Our target is the YolD-like protein from Paenibacillus larvae.

Target sequence: MDKNKDQTDHFFESTALTPELTKQILDKLQFEKLRRKKAIVTLHDQGLMHKAITESYRIHRPITLLIRLQTGETAEITGVVTGINQVLERIRMLHLNGMEWVPKDRIIGIKMELIS

Starting nanobody, numbered sequentially along its chain: EVQLVESGGGVVQPGGSLRLSCAASGFTFSDHSMYWYRQAAGIERELIAAITTDGYILYVDSVKGRFTISRDNSENTMYLQMNSLRAEDTGLYYCATDEPRGLFGLRFYWGQGTLVTVSS

Predicted starting complex, target first:
């Protein structure tokens, strides 16, 4: 079936968070909060957002989700994606204030710093 | 068809250096993040370094300061410069890439691996 090795997508995937990895991610998020950034972009295209989310999950790259609240206002969550549930259509974010699942339909944009 | 071919593995002494290459074909190389994974005996394959299309770079702690990932989009090739090699770096080194699939999913492609042995 598969000629080259591939990873079949799972309906539910999550990062195995050890204390060391959790600290590493939280330290990175704290550094990002304090650091002066230059090339900030906001992604609204679904394909680009999909790529940013999966990169965050794969390599722990910090991203900021722009989330529509039930009040209609927009909030931001800066963190690393640590889980993807394709059945429930939600992602898990580890951020400085904790860990939470975010439904896809609440995500209206993603802010991130581009390096080049 | 996506193809990834690693090369540059070999036998070196502790403290030595190796440069791995991953030649890629069958996709637009510049549009894909690229990864190095390592598999030691009895351990699952682990991510050790990554480089994105915009140049964001990840290293795991065990290789930071010793390994350098880079890419040359004009040659469709990714590199891993490995310095100050240790016995624990022994293993099969794979390059990998992915493409979007479904909702938030990825299809992952692997090379066949190149063996690195660090022994005295």
């Amino acid at each position: 079936m598969d000629k080259n090795k591939d990873q079949t997508d799972h309906f539910f995937e999550s990062t195995a968070l050890t204390p060391e990895l959790t600290k590493q991610i939280l330290d990175k998020l704290q550094f990002e909060k304090l650091r002066r950034k230059k090339a900030i972009v906001t992604l609204h295209d679904q394909g680009l957002m999909h790529k940013a989310i999966t990169e965050s999950y794969r390599i722990h790259r910090p991203i900021t989700l722009l989330i529509r609240l039930q009040t209609g206002e927009t909030a931001e969550i800066t963190g690393v994606v640590t889980g993807i549930n394709q059945v429930l259509e939600r992602i898990r974010m580890l951020h400085l204030n904790g860990m939470e699942w975010v439904p896809k339909d609440r995500i209206i944009g993603i802010k991130m710093e581009l390096i080049s | 068809e996506v193809q990834l071919v690693e090369s540059g593995g070999g036998v070196v002494q502790p403290g030595g250096s190796l440069r791995l290459s991953c030649a890629a074909s069958g996709f637009t190389f510049s549009d894909h993040s690229m990864y190095w994974y390592r598999q030691a005996a009895g351990i699952e394959r682990e991510l050790i370094a990554a480089i994105t299309t915009d140049g964001y770079i990840l290293y795991v702690d065990s290789v930071k300061g010793r390994f350098t990932i880079s890419r040359d989009n004009s040659e469709n090739t990714m590199y891993l410069q490995m310095n100050s090699l240790r016995a624990e770096d022994t293993g099969l080194y794979y390059c990998a890439t992915d493409e979007p699939r479904g909702l938030f999913g990825l299809r992952f492609y692997w090379g066949q691996g190149t063996l690195v042995t660090v022994s005295s």

All the structures and binding effects here are computed, not measured.

## Trial 1: L106K

Let's talk about L106K. The starting design is our first template, and its L106, in CDR3, rests against the target's T54. The mutation is predicted to hurt binding, so we keep leucine.

The model cannot place the variant confidently, which leaves no new contacts to read. Leucine can cover threonine's methyl group, and a charged lysine is probably harder to bury there.

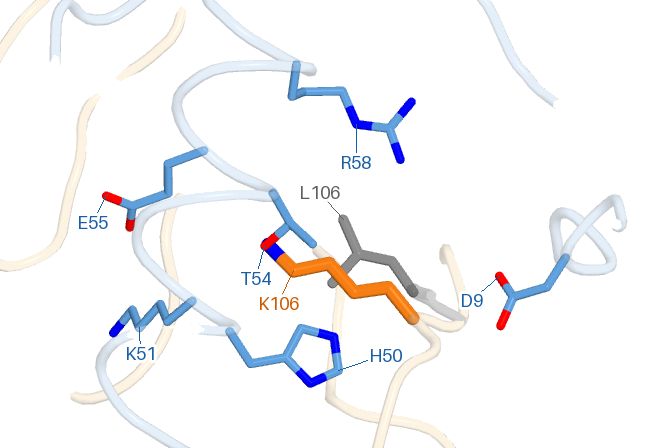
L106K laid onto the template's pose, with the old side chain gray, the new one orange, and target residues including T54 and R58 blue. The close-ups each come from a single predicted structure, whose polar contacts are dashed; the description keeps to bonds found in a majority of the models.

## Trial 2: L106H

Now the same leucine, beside the target's T54, becomes histidine. Predicted engagement of the target by the L106H variant wanes, and the template stands.

Again there is no reliable pose. Lysine and histidine differ in shape but are both more polar than leucine, which suggests that this spot prefers a nonpolar side chain.

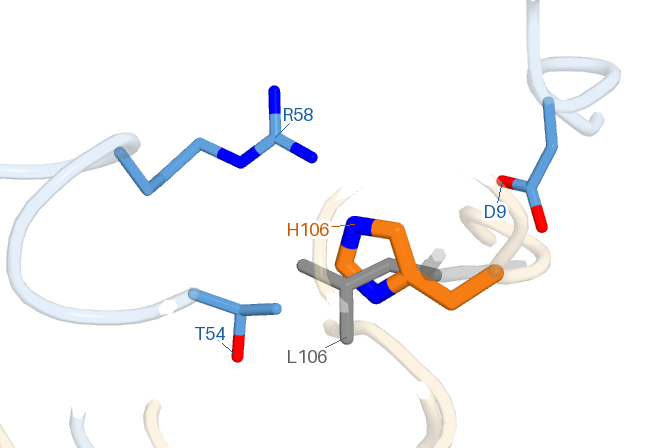
L106H overlaid on the template's pose, near the target's D9, T54 and R58.

## Trial 3: L103F

Staying in CDR3, L103F changes a leucine that lies against the target's E89 and K104. Per the model, it probably enhances recognition of the target, and this variant becomes the template.

F103 keeps both partners, and its broad ring may cover their carbon stems better. Elsewhere, the binder's F104 meets the target's H50, while its A50 eases away from the target's I59 and its D61 loses a hydrogen bond to the target's Q24.

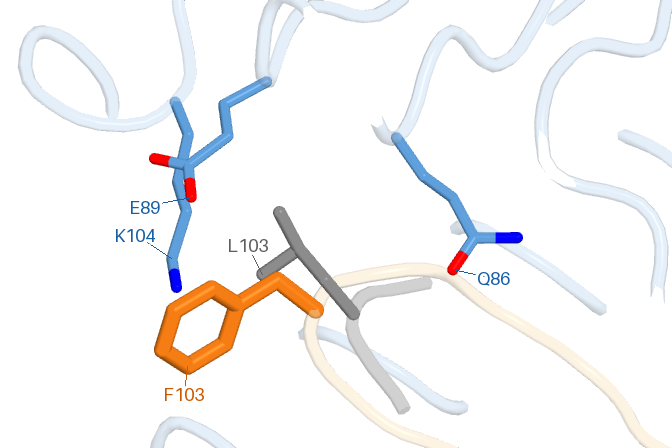
L103F with the target's Q86, E89 and K104.

## Trial 4: A50R and L58A

These two CDR2 mutations surround the target's I59, which the binder's A50 just grazes and its L58 presses against. The predicted consequence of A50R with L58A: greatly weakened binding. We keep neither.

No dependable complex emerges. Arginine may crowd a nonpolar patch while alanine uncovers it, but we cannot separate their effects.

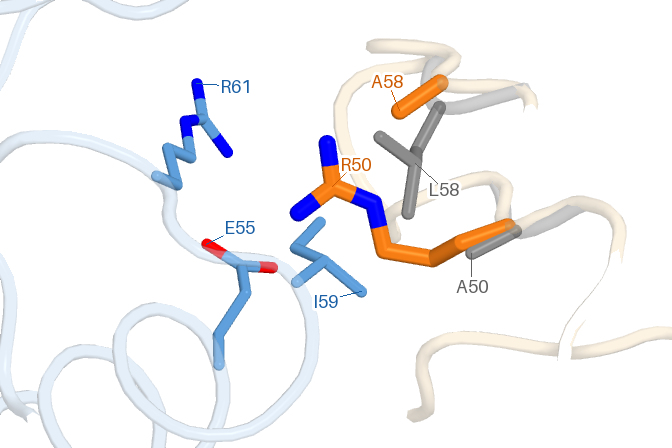
A50R and L58A laid onto the template's pose, by the target's E55, I59 and R61.

## Trial 5: R101L and L106R

Let's talk about R101L with L106R. In the template, R101 forms a salt bridge with the target's D9, and L106 touches the target's T54. The pair is predicted to hurt binding badly and is dropped.

The pose is uncertain, but leucine cannot make a salt bridge, and position 106 again receives a polar side chain. Either could contribute.

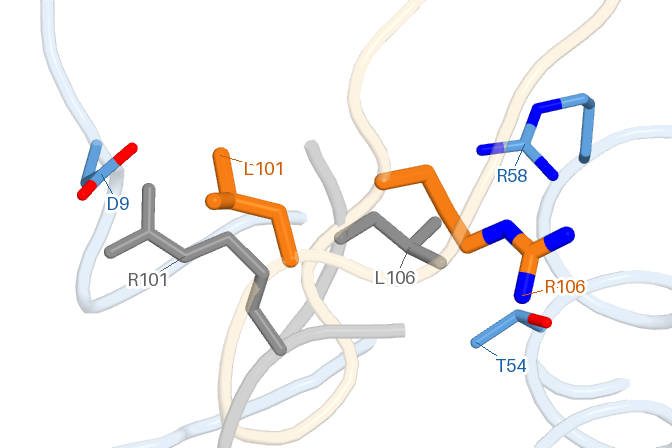
R101L and L106R with the target's D9, T54 and R58.

## Trial 6: S33Y and F103R

S33Y replaces a CDR1 serine that hydrogen-bonds to the target's E55, and F103R replaces the ring lying on the target's E89 and K104. Modelled engagement by this variant falls sharply, so the template stays.

Without a trustworthy structure, we can only infer why. Tyrosine may be too big for serine's place, and arginine may be repelled by the target's K104.

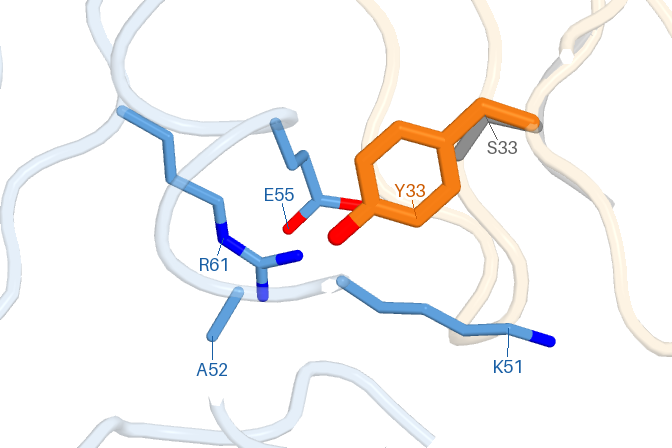
S33Y superimposed on the template's pose, among the target's K51, A52, E55 and R61.

## Trial 7: D54V

D54V alters a busy CDR2 residue. Although close to the like-charged E55 of the target, this aspartate forms a salt bridge with the target's R61, touches its L114, and hydrogen-bonds to its I115 backbone and S116. Per the model, the mutation probably impairs recognition severely, and aspartate stays.

The variant has no convincing placement. Valine offers neither charge nor side-chain hydrogen bonds, so losing the carboxylate is the likely cost.

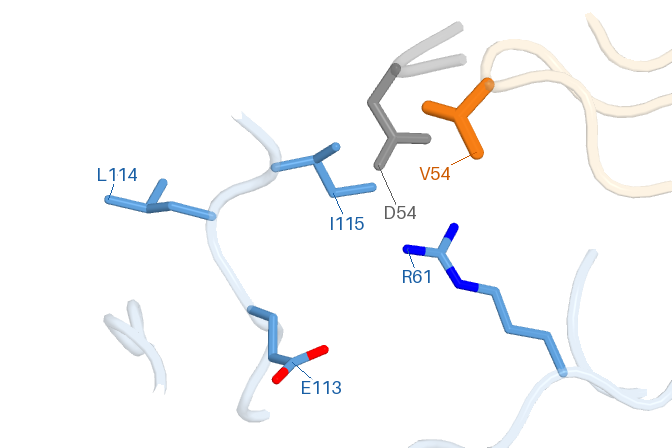
D54V beside the target's R61, E113, L114 and I115.

## Trial 8: T52R

Nearby in CDR2, T52R replaces a threonine nestled against the target's E55. The computed consequence: much weaker binding, so we keep threonine.

Arginine beside glutamate sounds attractive, yet the model settles on no clear pose. Perhaps a space that suits threonine cannot hold so long a side chain, whatever its charge.

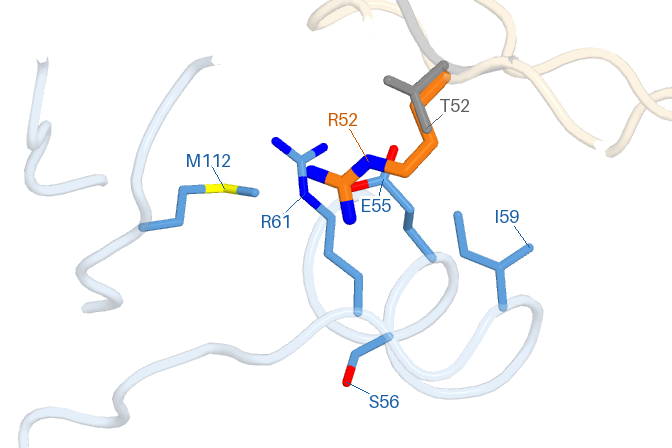
T52R laid onto the template's pose, with the target's E55, S56, I59 and R61.

## Trial 9: D98W

Let's talk about D98W, at a CDR3 aspartate that forms a salt bridge with the target's R58. It is expected to hurt binding a great deal, and the template is unchanged.

We get no reliable view of the new contacts. Tryptophan removes the negative charge and adds considerable bulk, and both may matter.

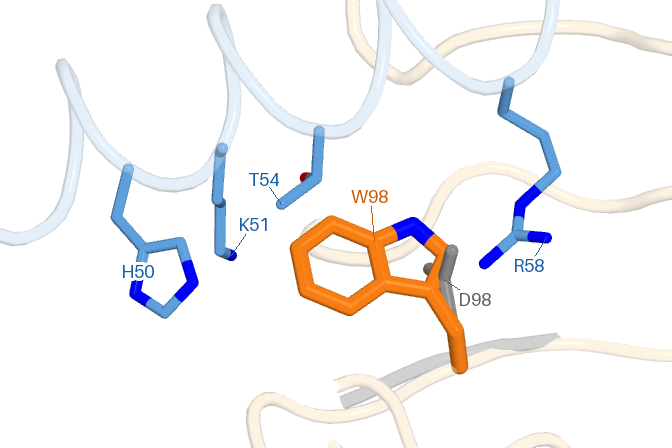
D98W overlaid on the template's pose, near the target's H50, K51, T54 and R58.

## Trial 10: D54L and F103Y

D54L removes the aspartate that holds the target's R61 and C-terminal backbone, while F103Y adds a hydroxyl to the ring beside the target's E89 and K104. Predicted engagement drops steeply, and neither mutation is kept.

The complex is too uncertain to inspect. Given D54V, losing the aspartate could be explanation enough, so we learn little about tyrosine at 103.

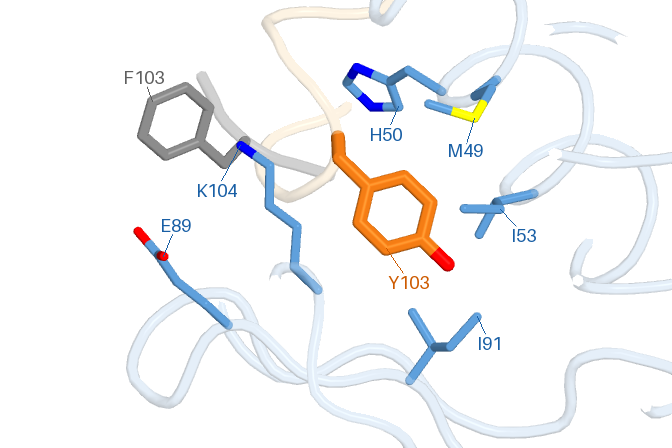
F103Y laid onto the template's pose, among the target's H50, I53, E89 and K104.

## Trial 11: F103W and F108T

F103W and F108T change two CDR3 rings, the first against the target's E89 and K104, the second against its R58. Per the model, the pair probably enhances recognition, and both enter the template.

W103 lies against the target's Q46, I53 and K104, with a backbone hydrogen bond to its H50. T108 still touches the target's R58, hydrogen-bonds to that residue and H10, and pairs backbones with the target's T8. The binder's Y37 and T53 gain hydrogen bonds to the target's R58 and K51, respectively, while its D31 loses one to K51. The binder's F104 shifts from the target's H50 and I53 to E89. The richer polar network may explain the gain, though neither mutation can claim it alone.

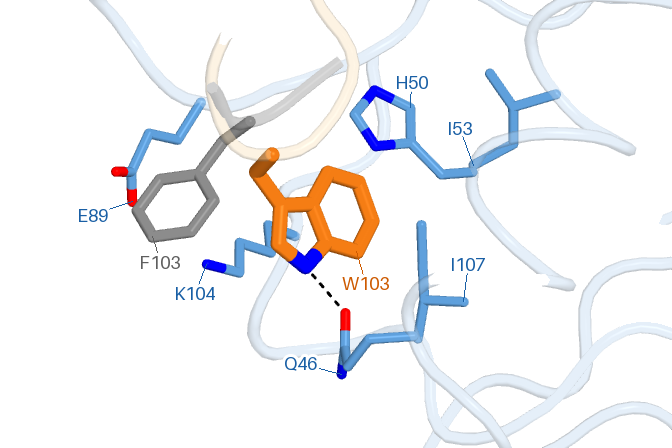
F103W with the target's Q46, H50, I53, E89 and K104.

## Trial 12: W103Q

W103Q replaces the new tryptophan, which contacts the target's Q46, H50, I53 and K104. The predicted consequence: greatly weakened binding. Tryptophan stays.

The model cannot dock this variant with confidence. Glutamine can make hydrogen bonds but lacks a broad nonpolar face, which is probably what this position needs.

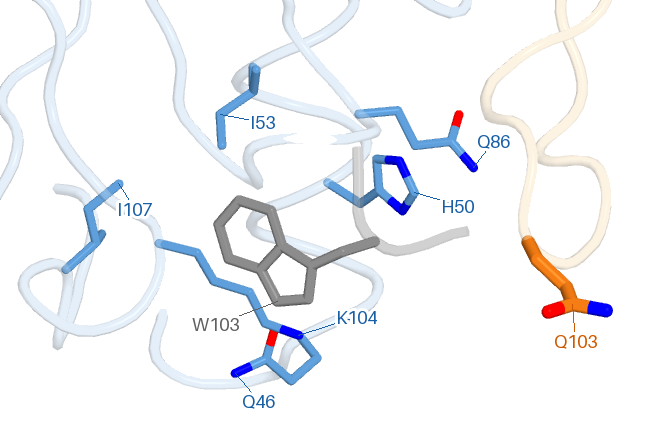
W103Q superimposed on the template's pose, by the target's Q46, H50, I53 and K104.

## Trial 13: T108S

Let's talk about T108S, which takes one methyl group from the threonine bonded to the target's T8, H10 and R58. It is predicted to hurt binding severely, so we keep threonine.

S108 only brushes the target's R58, and those hydrogen bonds disappear. The binder's W103 leaves the target's Q46, and its F104 trades the target's E89 and R90 for I53. Threonine's branch may hold both hydroxyl and backbone in position for bonding.

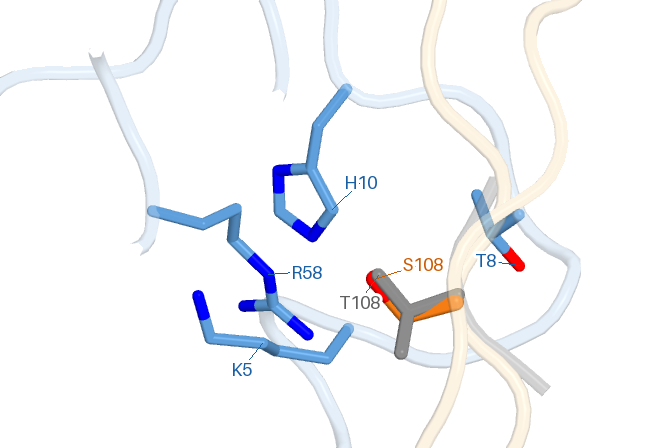
T108S with the target's K5, T8, H10 and R58.

## Trial 14: R107Y

Next door, R107Y replaces an arginine that lies along the target's Q7 and D9 and forms a salt bridge with the latter. Computed engagement by this variant wanes, and arginine remains.

Y107 instead touches and hydrogen-bonds to the target's K5. That neutral contact apparently does not repay the lost charge pair.

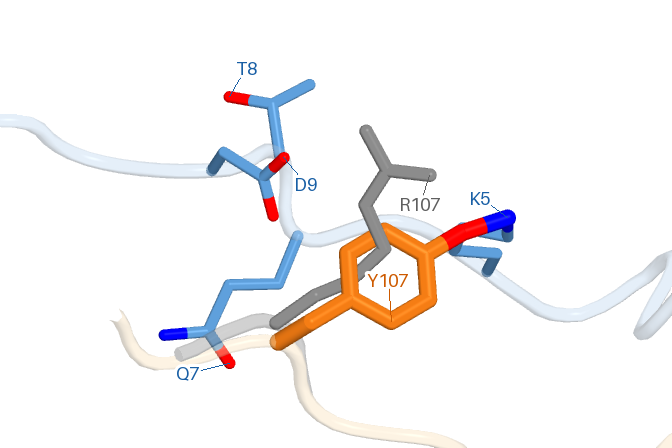
R107Y beside the target's K5, Q7, T8 and D9.

## Trial 15: Y35E and W103D

Y35E changes a CDR1 tyrosine resting on the target's R58 and I59, and W103D changes the ring against its Q46, I53 and K104. Per the model, the pair probably impairs recognition greatly, and we keep neither.

No credible pose results. Both acids would have a basic neighbour on the target, but that seems a poor exchange for aromatic packing. How the cost divides is unknown.

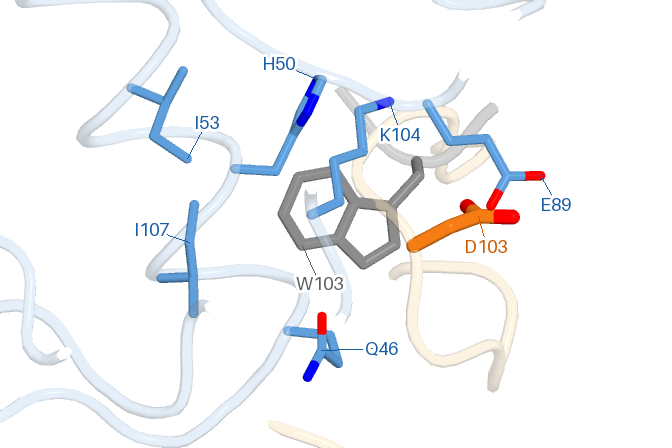
W103D among the target's Q46, H50, I53, E89 and K104.

## Trial 16: L58F

Back in CDR2, L58F enlarges a leucine that leans on the target's I59. The predicted consequence: strengthened binding, and F58 joins the template.

The ring meets the same isoleucine, perhaps covering it more fully. The binder's Y56 and D61 gain hydrogen bonds to the target's K28 and Q24, respectively, its L106 reaches the target's F12, and its D54 no longer sits close to the target's E55. These shifts may help too, although the binder's Y35 and W103 lose their respective contacts with the target's I59 and Q46.

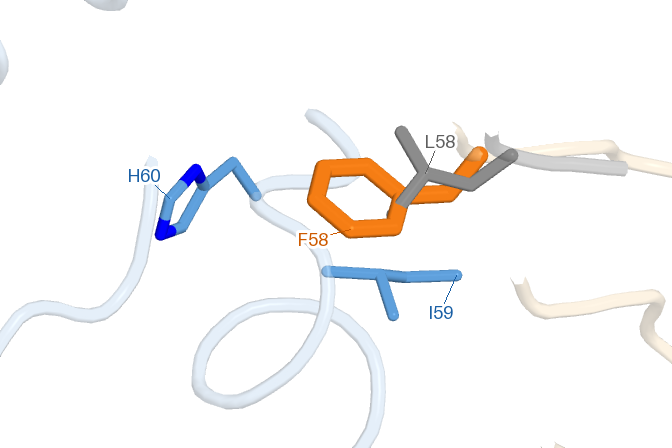
L58F next to the target's I59 and H60.

## Trial 17: D54Y and G55L

Let's talk about D54Y with G55L. The template's D54 contacts the target's R61, L114 and I115 backbone, while its G55 only skims I115. The pair is expected to hurt binding badly and is set aside.

The placement is unreliable. As with the other replacements at 54, the salt bridge becomes impossible, and losing glycine may also strain the CDR2 turn.

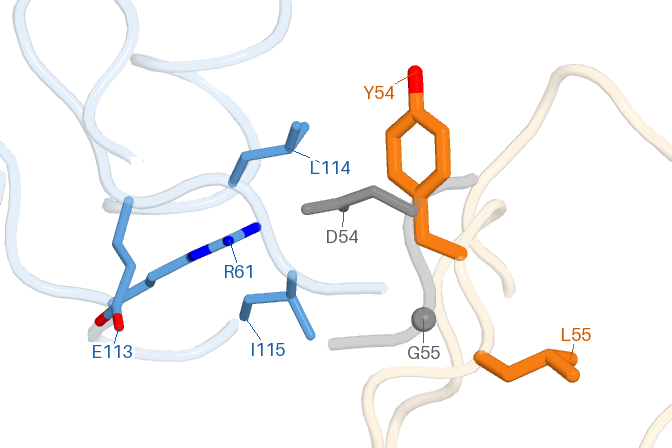
D54Y and G55L with the target's R61, E113, L114 and I115.

## Trial 18: Y56Q

Y56Q replaces a CDR2 tyrosine that sits against the target's I59, R61 and I115 and hydrogen-bonds to its K28. Modelled engagement falls sharply, so tyrosine stays.

Of those partners, Q56 keeps only R61, now with a hydrogen bond. The binder's A50 loses the target's I59, and its D54 loses the target's L114 and I115. New contacts from the binder's D98, F104 and T108 do not compensate. The ring seems to support this whole patch.

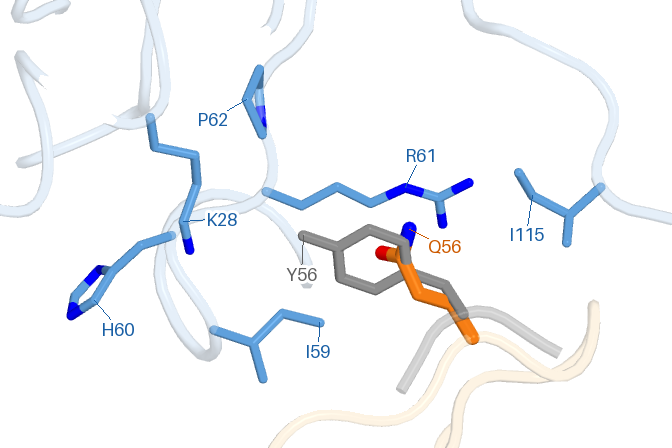
Y56Q among the target's K28, I59, R61 and I115.

## Trial 19: P100L and W103F

P100L replaces a CDR3 proline touching the target's H50, and W103F shrinks a ring that now lies against the target's Q86, E89 and K104. Per the model, the pair probably enhances recognition, and both are kept.

L100 spans the target's H50 and K51, while F103 touches the target's K104 and makes a backbone hydrogen bond to H50. The binder's F104 gains the target's R90 and I91, its L106 trades the target's F12 for H10, and its D61 releases the target's Q24. Leucine's reach or a resettled loop may be responsible, but the trial isolates neither mutation.

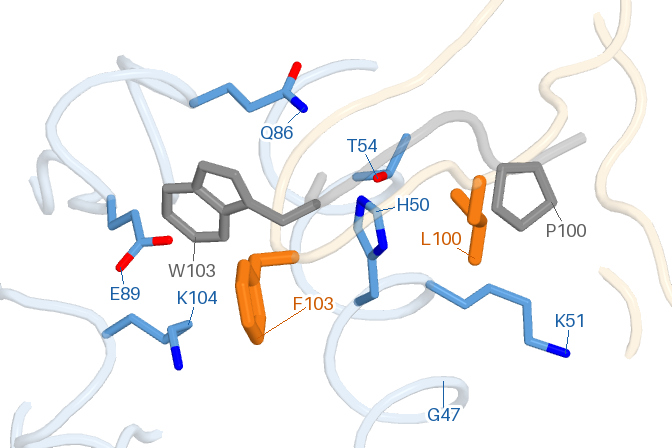
P100L and W103F with the target's H50, K51, Q86, E89 and K104.

## What the predictions favor

That last variant is the best of the series. It carries L58F, P100L, L103F and F108T, has a confidently modelled interface, and is predicted to bind far better than the start.

Final sequence: EVQLVESGGGVVQPGGSLRLSCAASGFTFSDHSMYWYRQAAGIERELIAAITTDGYIFYVDSVKGRFTISRDNSENTMYLQMNSLRAEDTGLYYCATDELRGFFGLRTYWGQGTLVTVSS

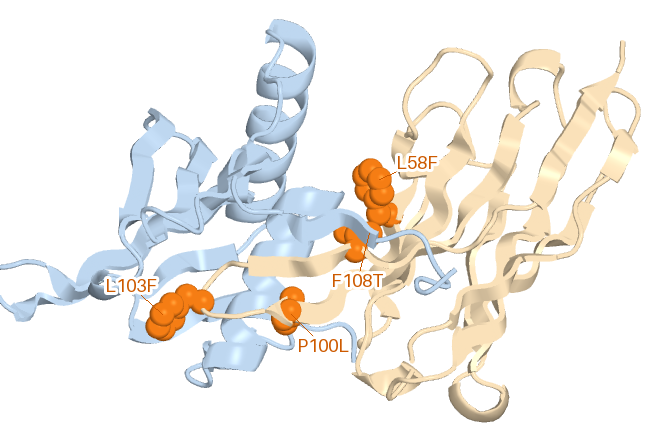
The whole final complex, with the target pale blue, the binder pale orange, and side chains that differ from the start as orange spheres.

So what does this target want? Around its I59, the predictions favor aromatic rings, with tyrosine at binder position 56 and phenylalanine at 58. Near its K104, they favor phenylalanine or tryptophan at binder position 103, beside the well-packed but untested F104. Along the target's helix from H50 to T54, they favor leucine at binder position 106 and possibly at 100, which is tested only in a pair.

They also favor matched charges, with the binder's D54, D98 and R107 facing the target's R61, R58 and D9, respectively. At binder position 108, threonine supports hydrogen bonds to the target's T8, H10 and R58 that even serine fails to keep.

As for what to avoid, the predictions argue against breaking those salt bridges, putting strongly polar or charged side chains at binder positions 56, 103 or 106, and replacing the compact T52 with arginine. On weaker evidence from paired mutations, they favor keeping the binder's Y35 aromatic and its S33, A50 and G55 small.